# Varying a nanobody against bacterial 5-formyltetrahydrofolate cyclo-ligase

This site on bacterial 5-formyltetrahydrofolate cyclo-ligase mixes exposed hydrophobic side chains with arginines, glutamines and a glutamate. A binder has to cover the nonpolar surface while leaving the nearby polar groups a partner or access to water.

Target sequence: MSPSFKDNLTQNLPASEWSGRHTAKDALRTQVWATLKAQKAVRRDPFGHIPDFLGADLAAQRLAALPAWQQAQVIKCNPDSPQKPVRLQALQDGKTLYMAVPRLTRQQCFVELKAAALAAQGISLETAATLRNALIYGRPISFDEMEPINLVVVGCVAVNPDGGRTGKGAGFADLELGMMAQFGLVKPQTPIVTTVHSLQVIASDPLPMQPHDWPLDWIATPDAVIATQTRYARPQGLDWHSIQPEQYQKIPILRSLRPASDSAES

Starting nanobody: QVQLVESGGGLVQAGGSLRLSCAASGSISSSTRFGWYRQAPGKQRDFLAVISSLGFTDYADSVKGRFTISRDNAKNTAYLQMNSLKVEDTAVYYCAARNYYNPNIIYWGQGTQVTVSS

Co-folded model of the target and the binder:
């Protein structure tokens, strides 16, 4: 996979300016990555990535057994490799699947995947579940074309049983969720879930949660499902005051979403 | 309705290069995906390359490294740059377009002949 899919925006931003960046979170990510590597729980070096953990298919199966998954007709899922089995399961279950274009570098920030549309193109579901083929064969869409989302799957490096989470440090998942909430696509009751290795589940105290961080409702591992019953507050939309000038320059859709009155206050 | 017109075919010696163009007109949307295919006599139409409206590409193994698909959205035109041509590349080359909103419909051009001589 081309480095441009994974790193485009981070090449141009200082490490500490992104809203998802935090020194305690960095230390925690490093610890979790090191543990996964030492225990040989990943298919490849996990540092800097959402870990490609062993048993990701089993974790996806457990997620798919949840009533919230079974009831969902529209799923949004992250593009990272450990969630490929989740994307595949959504397509096999006949759901509408949305996947973000990495780094939100297009005005059409998502692709839509449907099993019937893929079959009409002669594309297998296994092929379409990969990042590259999802981007080629999926239908590009913008926020105003999307259906309300019944369940959101996010990628995580570390999670706690109370619903705390951190990604790989760029904050894209929280930004995506904030934008989807802005468009009414994600509601207060919309389940937010992840799949991770059991070693990514850590004690609650070390994982800091900021006001703009979106908590999890369920965590699926290869061995178990955790209902977090989270007490962390869910953000209600974008925190416009935390958005940095470089984010507006690198993420075109942010300029389109900004309310004029809120823009004038800054 | 979408109409596709291929151009740039012809006779070329092995090792040479050609650039094919596919001009699209009619009810074109920004969500159009372009593909290139070829058909040798007595064979089925073979996939060569695809380019999404967002610019993501893929290639058949037989042409990777020799062929490059590109597009100019302002001109509604797709291109196929063919380098290091071989005699087995001799075929009629077809442009295809698919609108993401109606994925069951494939629009085909009339084809352009490419002949590679030794």
């Amino acid at each position: 996979m081309s480095p441009s899919f994974k790193d485009n925006l981070t090449q141009n931003l200082p490490a500490s300016e992104w809203s998802g960046r935090h020194t305690a979170k960095d230390a925690l990510r490093t610890q979790v990555w090191a543990t996964l590597k030492a225990q040989k729980a990943v298919r490849r070096d996990p540092f800097g990535h959402i870990p490609d953990f062993l048993g990701a298919d089993l974790a996806a199966q457990r997620l798919a057994a949840l009533p919230a998954w079974q009831q969902a007709q529209v799923i949004k899922c992250n593009p990272d490799s450990p969630q490929k089995p989740v994307r595949l399961q959504a397509l096999q279950d006949g759901k509408t699947l949305y996947m973000a274009v990495p780094r939100l570098t297009r005005q059409q920030c998502f692709v839509e995947l449907k099993a019937a549309a893929l079959a009409a193109q002669g594309i297998s579901l296994e092929t379409a579940a990969t990042l590259r083929n999802a981007l080629i064969y999926g239908r590009p869409i913008s926020f105003d074309e999307m259906e309300p989302i019944n369940l959101v799957v996010v990628g995580c490096v570390a999670v706690n049983p109370d619903g705390g989470r951190t990604g790989k440090g760029a904050g894209f998942a929280d930004l995506e969720l904030g934008m989807m909430a802005q468009f009414g696509l994600v509601k207060p009751q919309t389940p937010i879930v992840t799949t991770v290795h059991s070693l990514q589940v850590i004690a609650s105290d070390p994982l800091p949660m900021q006001p703009h961080d979106w908590p999890l409702d369920w965590i699926a591992t290869p061995d178990a499902v955790i209902a977090t019953q989270t007490r962390y507050a869910r953000p209600q939309g974008l925190d416009w005051h935390s958005i940095q000038p470089e984010q507006y320059q690198k993420i075109p859709i942010l300029r389109s979403l900004r309310p004029a009155s809120d823009s004038a206050e800054s | 309705q979408v109409q596709l017109v291929e151009s740039g075919g012809g006779l070329v010696q092995a090792g040479g290069s050609l650039r094919l163009s596919c001009a699209a007109s009619g009810s074109i949307s920004s969500s159009t995906r372009f593909g290139w295919y070829r058909q040798a006599p007595g064979k089925q139409r073979d996939f060569l390359a695809v380019i999404s409206s967002l610019g993501f590409t893929d290639y058949a193994d037989s042409v990777k490294g020799r062929f490059t698909i590109s597009r100019d959205n302002a001109k509604n035109t797709a291109y196929l740059q063919m380098n290091s041509l071989k005699v087995e590349d001799t075929a009629v080359y077809y442009c295809a377009a698919r609108n993401y909103y109606n994925p069951n419909i494939i629009y085909w051009g009339q084809g352009t002949q490419v002949t590679v001589s030794s």

Residues are numbered sequentially along each chain, not by an antibody scheme. All structures and effects on binding described here come from computation, not experiment.

The nanobody's three binding loops, CDR1 to CDR3, meet a target helix carrying Arg132, Leu135, Ile136 and Tyr137, and the following loop of Gly138, Arg139 and Pro140. CDR2 also reaches the target's Arg106, and CDR3 its Ala120, Gln121 and Glu145. Every substitution is in the nanobody, and each variant is compared with the working design, the best so far.

## Serine 53 to asparagine, threonine 57 to isoleucine

In CDR2, Ser53 grazes the target's Pro140, and the backbone of Thr57 hydrogen bonds to the target's Arg132. The pair is computed to be unfavorable and is dropped. Asn53 only brushes Gln108 and Pro140, while Ile57 loses the hydrogen bond and lies loosely against Arg132 and Ile136. Neither larger side chain finds a close fit, and their effects cannot be separated.

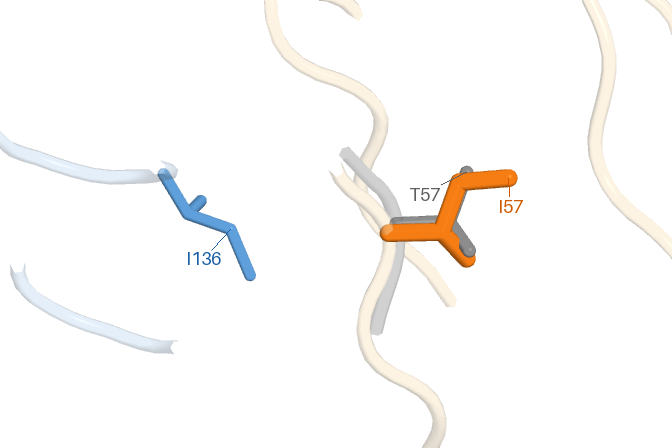
Threonine 57 to isoleucine near the target's Ile136, with the old side chain in gray, the new in orange and target residues in blue. These views use one predicted model apiece and draw its polar contacts as dashes; the discussion ignores those that don't recur across predictions.

## Tyrosine 100 to lysine

Tyr100 in CDR3 hydrogen bonds to the backbone of the target's Ile136 and lies across Gly138, Arg139 and Pro140. Lysine is computed to be strongly unfavorable, so tyrosine stays. The variant cannot be docked reliably, leaving its contacts unknown. A flexible, charged chain probably cannot reproduce the ring's broad coverage and well-placed hydroxyl.

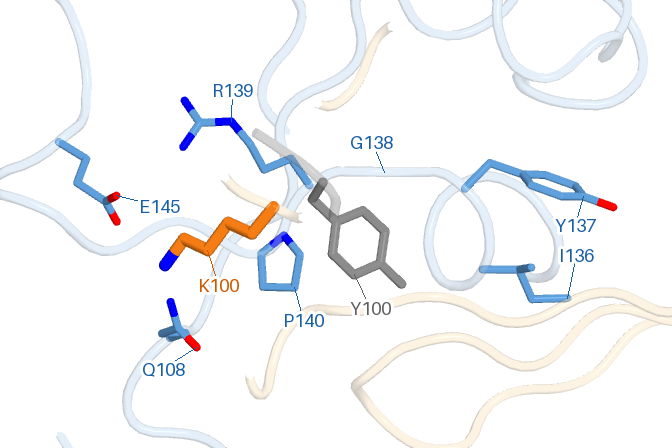
Tyrosine 100 to lysine, with target residues including Ile136, Gly138, Arg139 and Pro140.

## Arginine 98 to threonine, tyrosine 101 to arginine

In CDR3, Arg98 hydrogen bonds to the backbone of the target's Ala120 and rests against Gln121. Tyr101 leans on the target's Arg139 and hydrogen bonds to Glu145. The combination is computed to be neutral and is not kept. Thr98 has no lasting contact, while Arg101 forms a salt bridge with Glu145 but approaches the similarly charged Arg139. The nanobody's Arg33 also meets Ile136. Gains and losses may cancel.

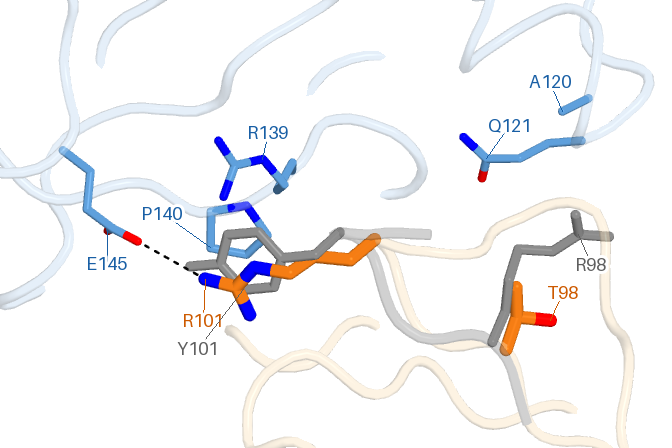
Arginine 98 to threonine and tyrosine 101 to arginine, with the target's Ala120, Gln121, Arg139 and Glu145.

## Threonine 57 to serine, tyrosine 101 to arginine

Thr57 offers its backbone to the target's Arg132, and Tyr101 contacts the target's Arg139 and Glu145. Together the substitutions are computed to be favorable, and this becomes the working design. Ser57 only skims Arg132 and Ile136, and Arg101 sits near Arg139 without a salt bridge in this model. These contacts do not explain the gain, and neither substitution alone can claim it.

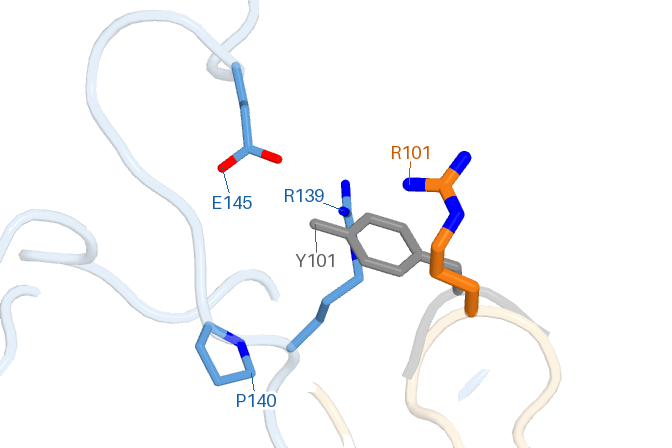
Tyrosine 101 to arginine beside the target's Arg139, Pro140 and Glu145.

## Serine 31 to arginine, arginine 33 to glutamine

In CDR1, Ser31 lightly touches the target's Gln108, while Arg33 hydrogen bonds to Gln121 and lies against Tyr137. This variant is computed to be unfavorable and is set aside. Arg31 reaches Gln108 and pairs with Glu145, close to Arg139. Gln33 keeps the hydrogen bond but leaves Tyr137, and Ile136 exchanges the nanobody's Val50 for its Phe56. Crowded positive charge or poorer coverage of Tyr137 could outweigh the new salt bridge.

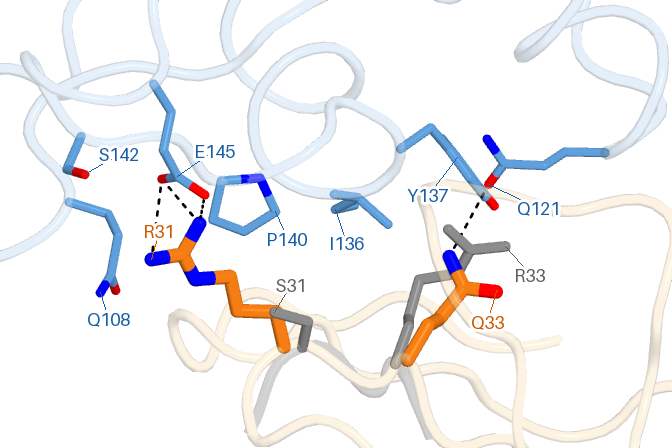
Serine 31 to arginine and arginine 33 to glutamine, with the target's Gln108, Gln121, Tyr137 and Glu145.

## Serine 52 to threonine

Ser52 in CDR2 sits directly against the target's Ile136. Adding a methyl group is computed to be strongly unfavorable, and serine remains. Thr52 still touches Ile136, and the nanobody's Tyr100 even gains contact with Tyr137. No lost contact accounts for the penalty, but there may be too little room for a branched side chain.

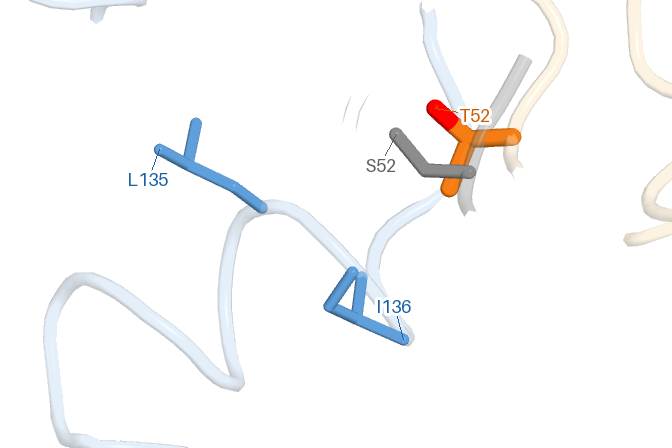
Serine 52 to threonine next to the target's Leu135 and Ile136.

## Leucine 54 to phenylalanine

In the working design, Leu54 of CDR2 contacts the target's Val101 and Pro140. Phenylalanine is computed to be unfavorable and is not adopted. The ring retains both partners and adds Arg106 and Val111, while its backbone hydrogen bonds to Arg106. However, the nanobody's Phe56 loses Val101. The larger residue may gain its contacts at this neighbor's expense.

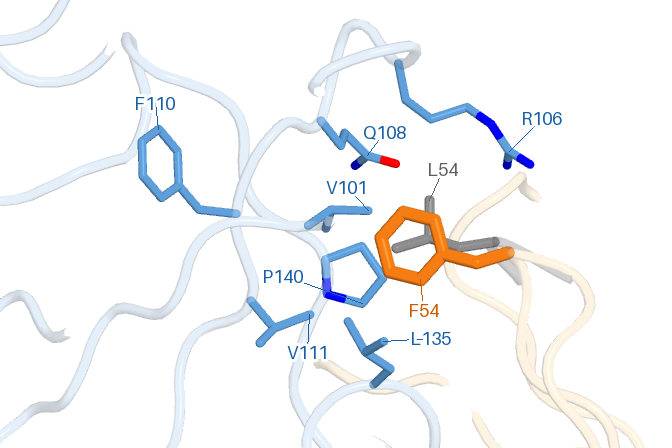
Leucine 54 to phenylalanine among the target's Val101, Arg106, Val111 and Pro140.

## Serine 53 to tryptophan, tyrosine 100 to arginine

Ser53 has only a glancing contact with the target's Pro140, whereas Tyr100 covers Gly138 through Pro140 and bonds to the Ile136 backbone. The computed effect is neutral, and the working design stands.

The nanobody shifts on the target. Trp53 spreads over Val101, Arg106, Gln108 and Pro140. Arg100, though near Arg139, contacts Gln108, bonds to the Pro140 backbone and pairs with Glu145. The nanobody's Ser31 and Arg33 gain hydrogen bonds, while its Leu54 and Phe56 lose contacts and its Asp58 loses a salt bridge with Arg132. The rearrangement may compensate for the missing tyrosine, so it does not show that arginine alone would serve.

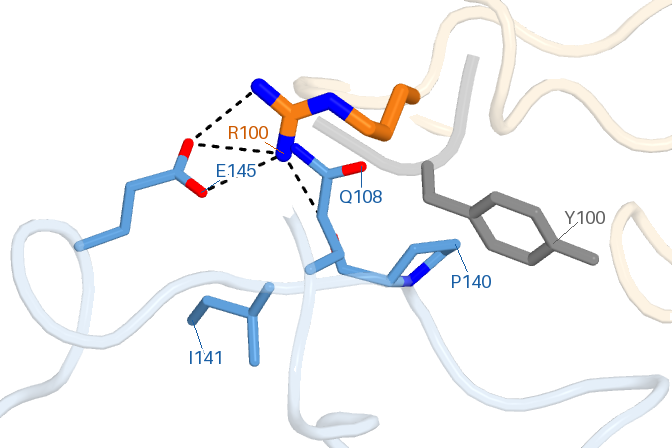
Tyrosine 100 to arginine near the target's Gln108, Pro140 and Glu145, with the old nanobody superimposed on the new pose.

## Arginine 33 to isoleucine

Arg33 in CDR1 hydrogen bonds to the target's Gln121 and rests on Tyr137. Isoleucine is computed to be favorable and enters the working design. Ile33 contacts both Ile136 and Tyr137, and the nanobody's Val50 and Tyr100 now touch Tyr137 too. This hydrophobic cluster appears to be worth more than the lost Gln121 hydrogen bond and the Asp58 salt bridge to Arg132, which also disappears.

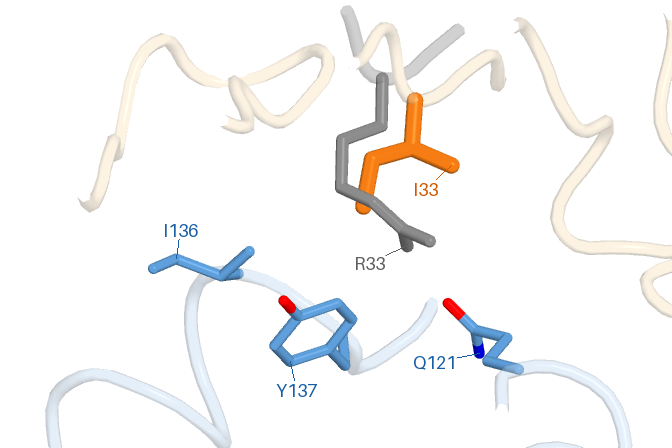
Arginine 33 to isoleucine, with the target's Gln121, Ile136 and Tyr137.

## Leucine 54 to proline

Leu54 now lies against the target's Arg106 and Pro140, with a hydrogen bond from its backbone to Arg106. Proline is computed to be strongly unfavorable, so leucine is retained. Pro54 keeps that bond and the Pro140 contact, and the nanobody's Asp58 regains its salt bridge, but side-chain packing against Arg106 is lost. Proline's short reach and restricted backbone probably suit this loop poorly.

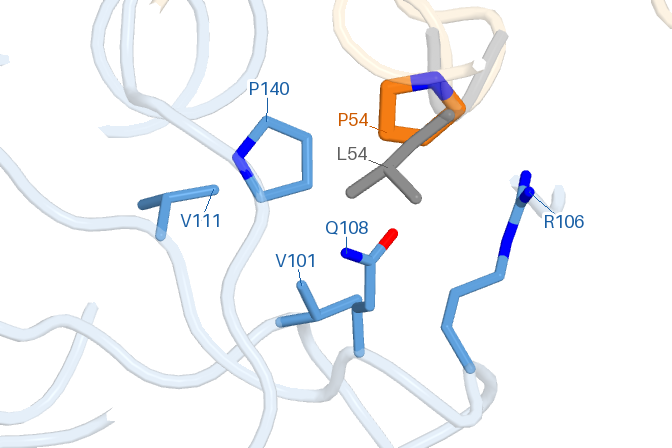
Leucine 54 to proline near the target's Val101, Arg106 and Pro140.

## Serine 52 to glycine

Ser52 presses against the target's Ile136. Removing the side chain is computed to be favorable, and glycine is carried forward. Gly52 only grazes Ile136, while the nanobody's Asp58 settles against Arg132. Glycine outperforms serine, which outperformed threonine, suggesting that less bulk lets CDR2 seat more comfortably against the helix.

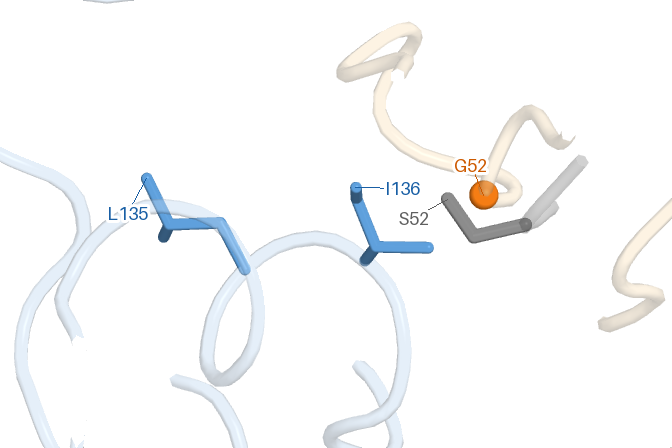
Serine 52 to glycine next to the target's Leu135 and Ile136.

## Serine 30 to threonine, asparagine 102 to arginine

Neither Ser30 in CDR1 nor Asn102 in CDR3 touches the target consistently. The pair is computed to be neutral and is left out. Thr30 and Arg102 also find no regular partner, which probably explains the lack of effect.

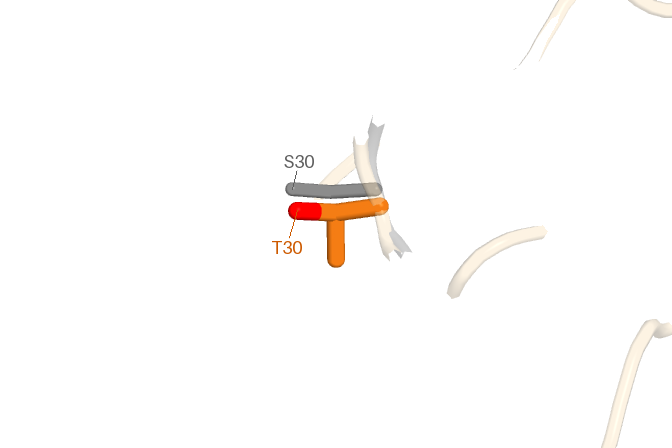
Serine 30 to threonine, with no target residue close enough to draw.

## Asparagine 102 to arginine

This variant changes only Asn102, which has no persistent target contact. Computed binding is essentially unchanged, and asparagine stays. Even arginine's long side chain does not engage the target, so the added charge seems to have little to act on.

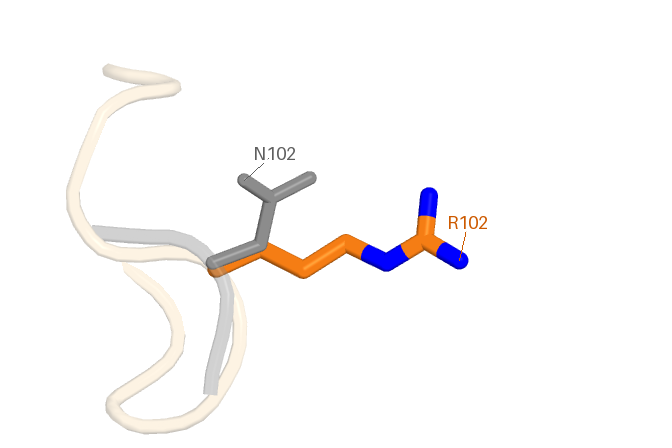
Asparagine 102 to arginine, with no target residue in range.

## Serine 57 to aspartate, arginine 101 to asparagine

Ser57 brushes the target's Phe5, Arg132 and Ile136. Arg101 now lies against the target's Arg139 and forms a salt bridge with Glu145. The variant is computed to be neutral and is not taken up. Asp57 stays in loose contact with Arg132 and Ile136, forming no salt bridge, and Asn101 hydrogen bonds to Arg139. Giving up both an attraction and a repulsion at position 101 may be an even trade.

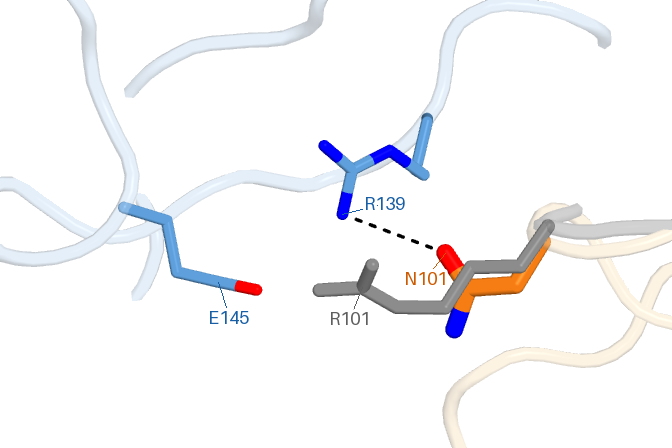
Arginine 101 to asparagine beside the target's Arg139 and Glu145.

## Serine 30 to threonine

Ser30, which lies off the contact surface in CDR1, is changed alone. The substitution makes no clear computed difference, so serine remains. Thr30 likewise stays clear of the target, where an extra methyl group presumably matters little.

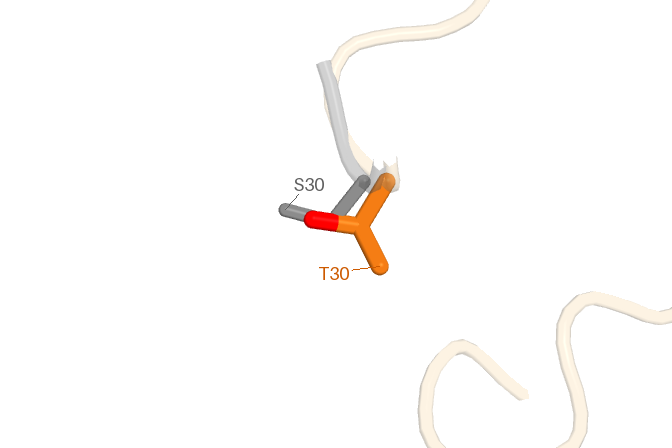
Serine 30 to threonine, too far from the target for any of its residues to appear.

## Tyrosine 100 to leucine, proline 103 to aspartate

Tyr100 covers the target's Tyr137 through Pro140 and bonds to the Ile136 backbone. Pro103, also in CDR3, rests against the target's Ala117, Ala120 and Gln121. The pair is computed to be strongly unfavorable and is discarded.

Leu100 keeps only Tyr137, and Asp103 makes no lasting contact. Elsewhere in the nanobody, Ile33 leaves Ile136, Leu54 stops packing against Arg106 and Arg98 loses its hydrogen bond, though Asn104 gains contact with Ala120. Losing two supports at once probably loosens the whole interface, but each one's share is unknown.

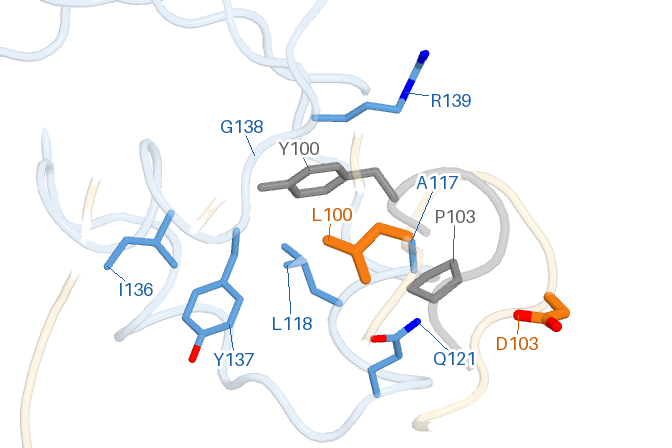
Tyrosine 100 to leucine and proline 103 to aspartate, with target residues including Ala117, Gln121, Tyr137 and Arg139.

## Asparagine 104 to arginine

Asn104 in CDR3 just reaches the target's Ala120. Arginine is computed to be neutral and is not kept. Arg104 lies more fully against Ala120, but an alanine side chain offers little surface and no partner for the charge, so the contact probably adds little.

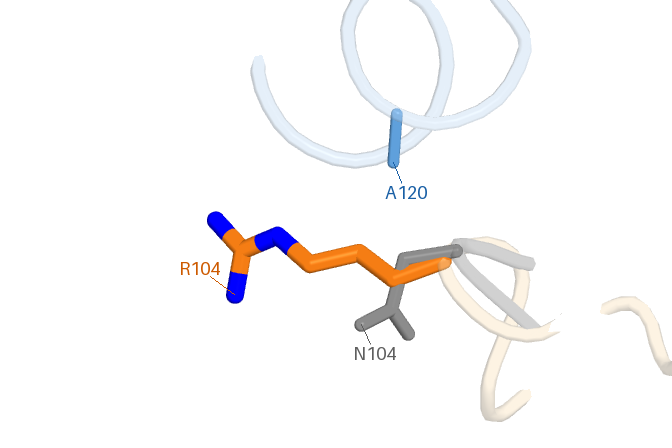
Asparagine 104 to arginine beside the target's Ala120.

## The resulting design

The best design carries four substitutions: arginine 33 to isoleucine, serine 52 to glycine, threonine 57 to serine and tyrosine 101 to arginine. Its predicted binding is far better than the starting nanobody's, and its interface is modelled with confidence.

Final nanobody: QVQLVESGGGLVQAGGSLRLSCAASGSISSSTIFGWYRQAPGKQRDFLAVIGSLGFSDYADSVKGRFTISRDNAKNTAYLQMNSLKVEDTAVYYCAARNYRNPNIIYWGQGTQVTVSS

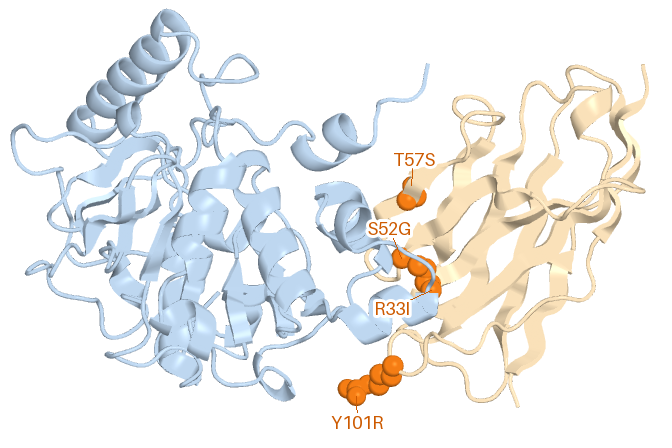
The final complex, with the target in pale blue, the nanobody in pale orange and side chains that differ from the start as orange spheres.

## What this target wants from a binder

The predictions favor close hydrophobic coverage of the target's Ile136 and Tyr137, supplied by the nanobody's Ile33 and Val50, with minimal bulk at position 52. They also favor tyrosine at 100, which covers Tyr137 through Pro140 and hydrogen bonds to the target backbone. Its replacement breaks even only alongside Trp53, in a shifted pose.

At nanobody position 54, leucine is favored over both phenylalanine and proline for the surface around Arg106 and Pro140. The nanobody's Phe56 contacts the target's Phe5, Leu9, Val101, Arg106 and Leu135, and its Pro103 covers Ala117, Ala120 and Gln121. Both look worth preserving, although Phe56 is never varied and Pro103 never alone.

The polar contacts appear more negotiable. In the final model, the nanobody's Asp58 pairs with Arg132, Arg101 pairs with Glu145, and Arg98 bonds to the Ala120 backbone, but variants lacking each of these can hold level or improve. Nanobody positions 30, 102 and 104 show no effect from the substitutions tried.

The predictions argue against branching at 52, proline or an aromatic ring at 54, and lysine at 100. Above all, they favor fit over added contacts, since an extra salt bridge or a larger side chain often brings no computed gain here.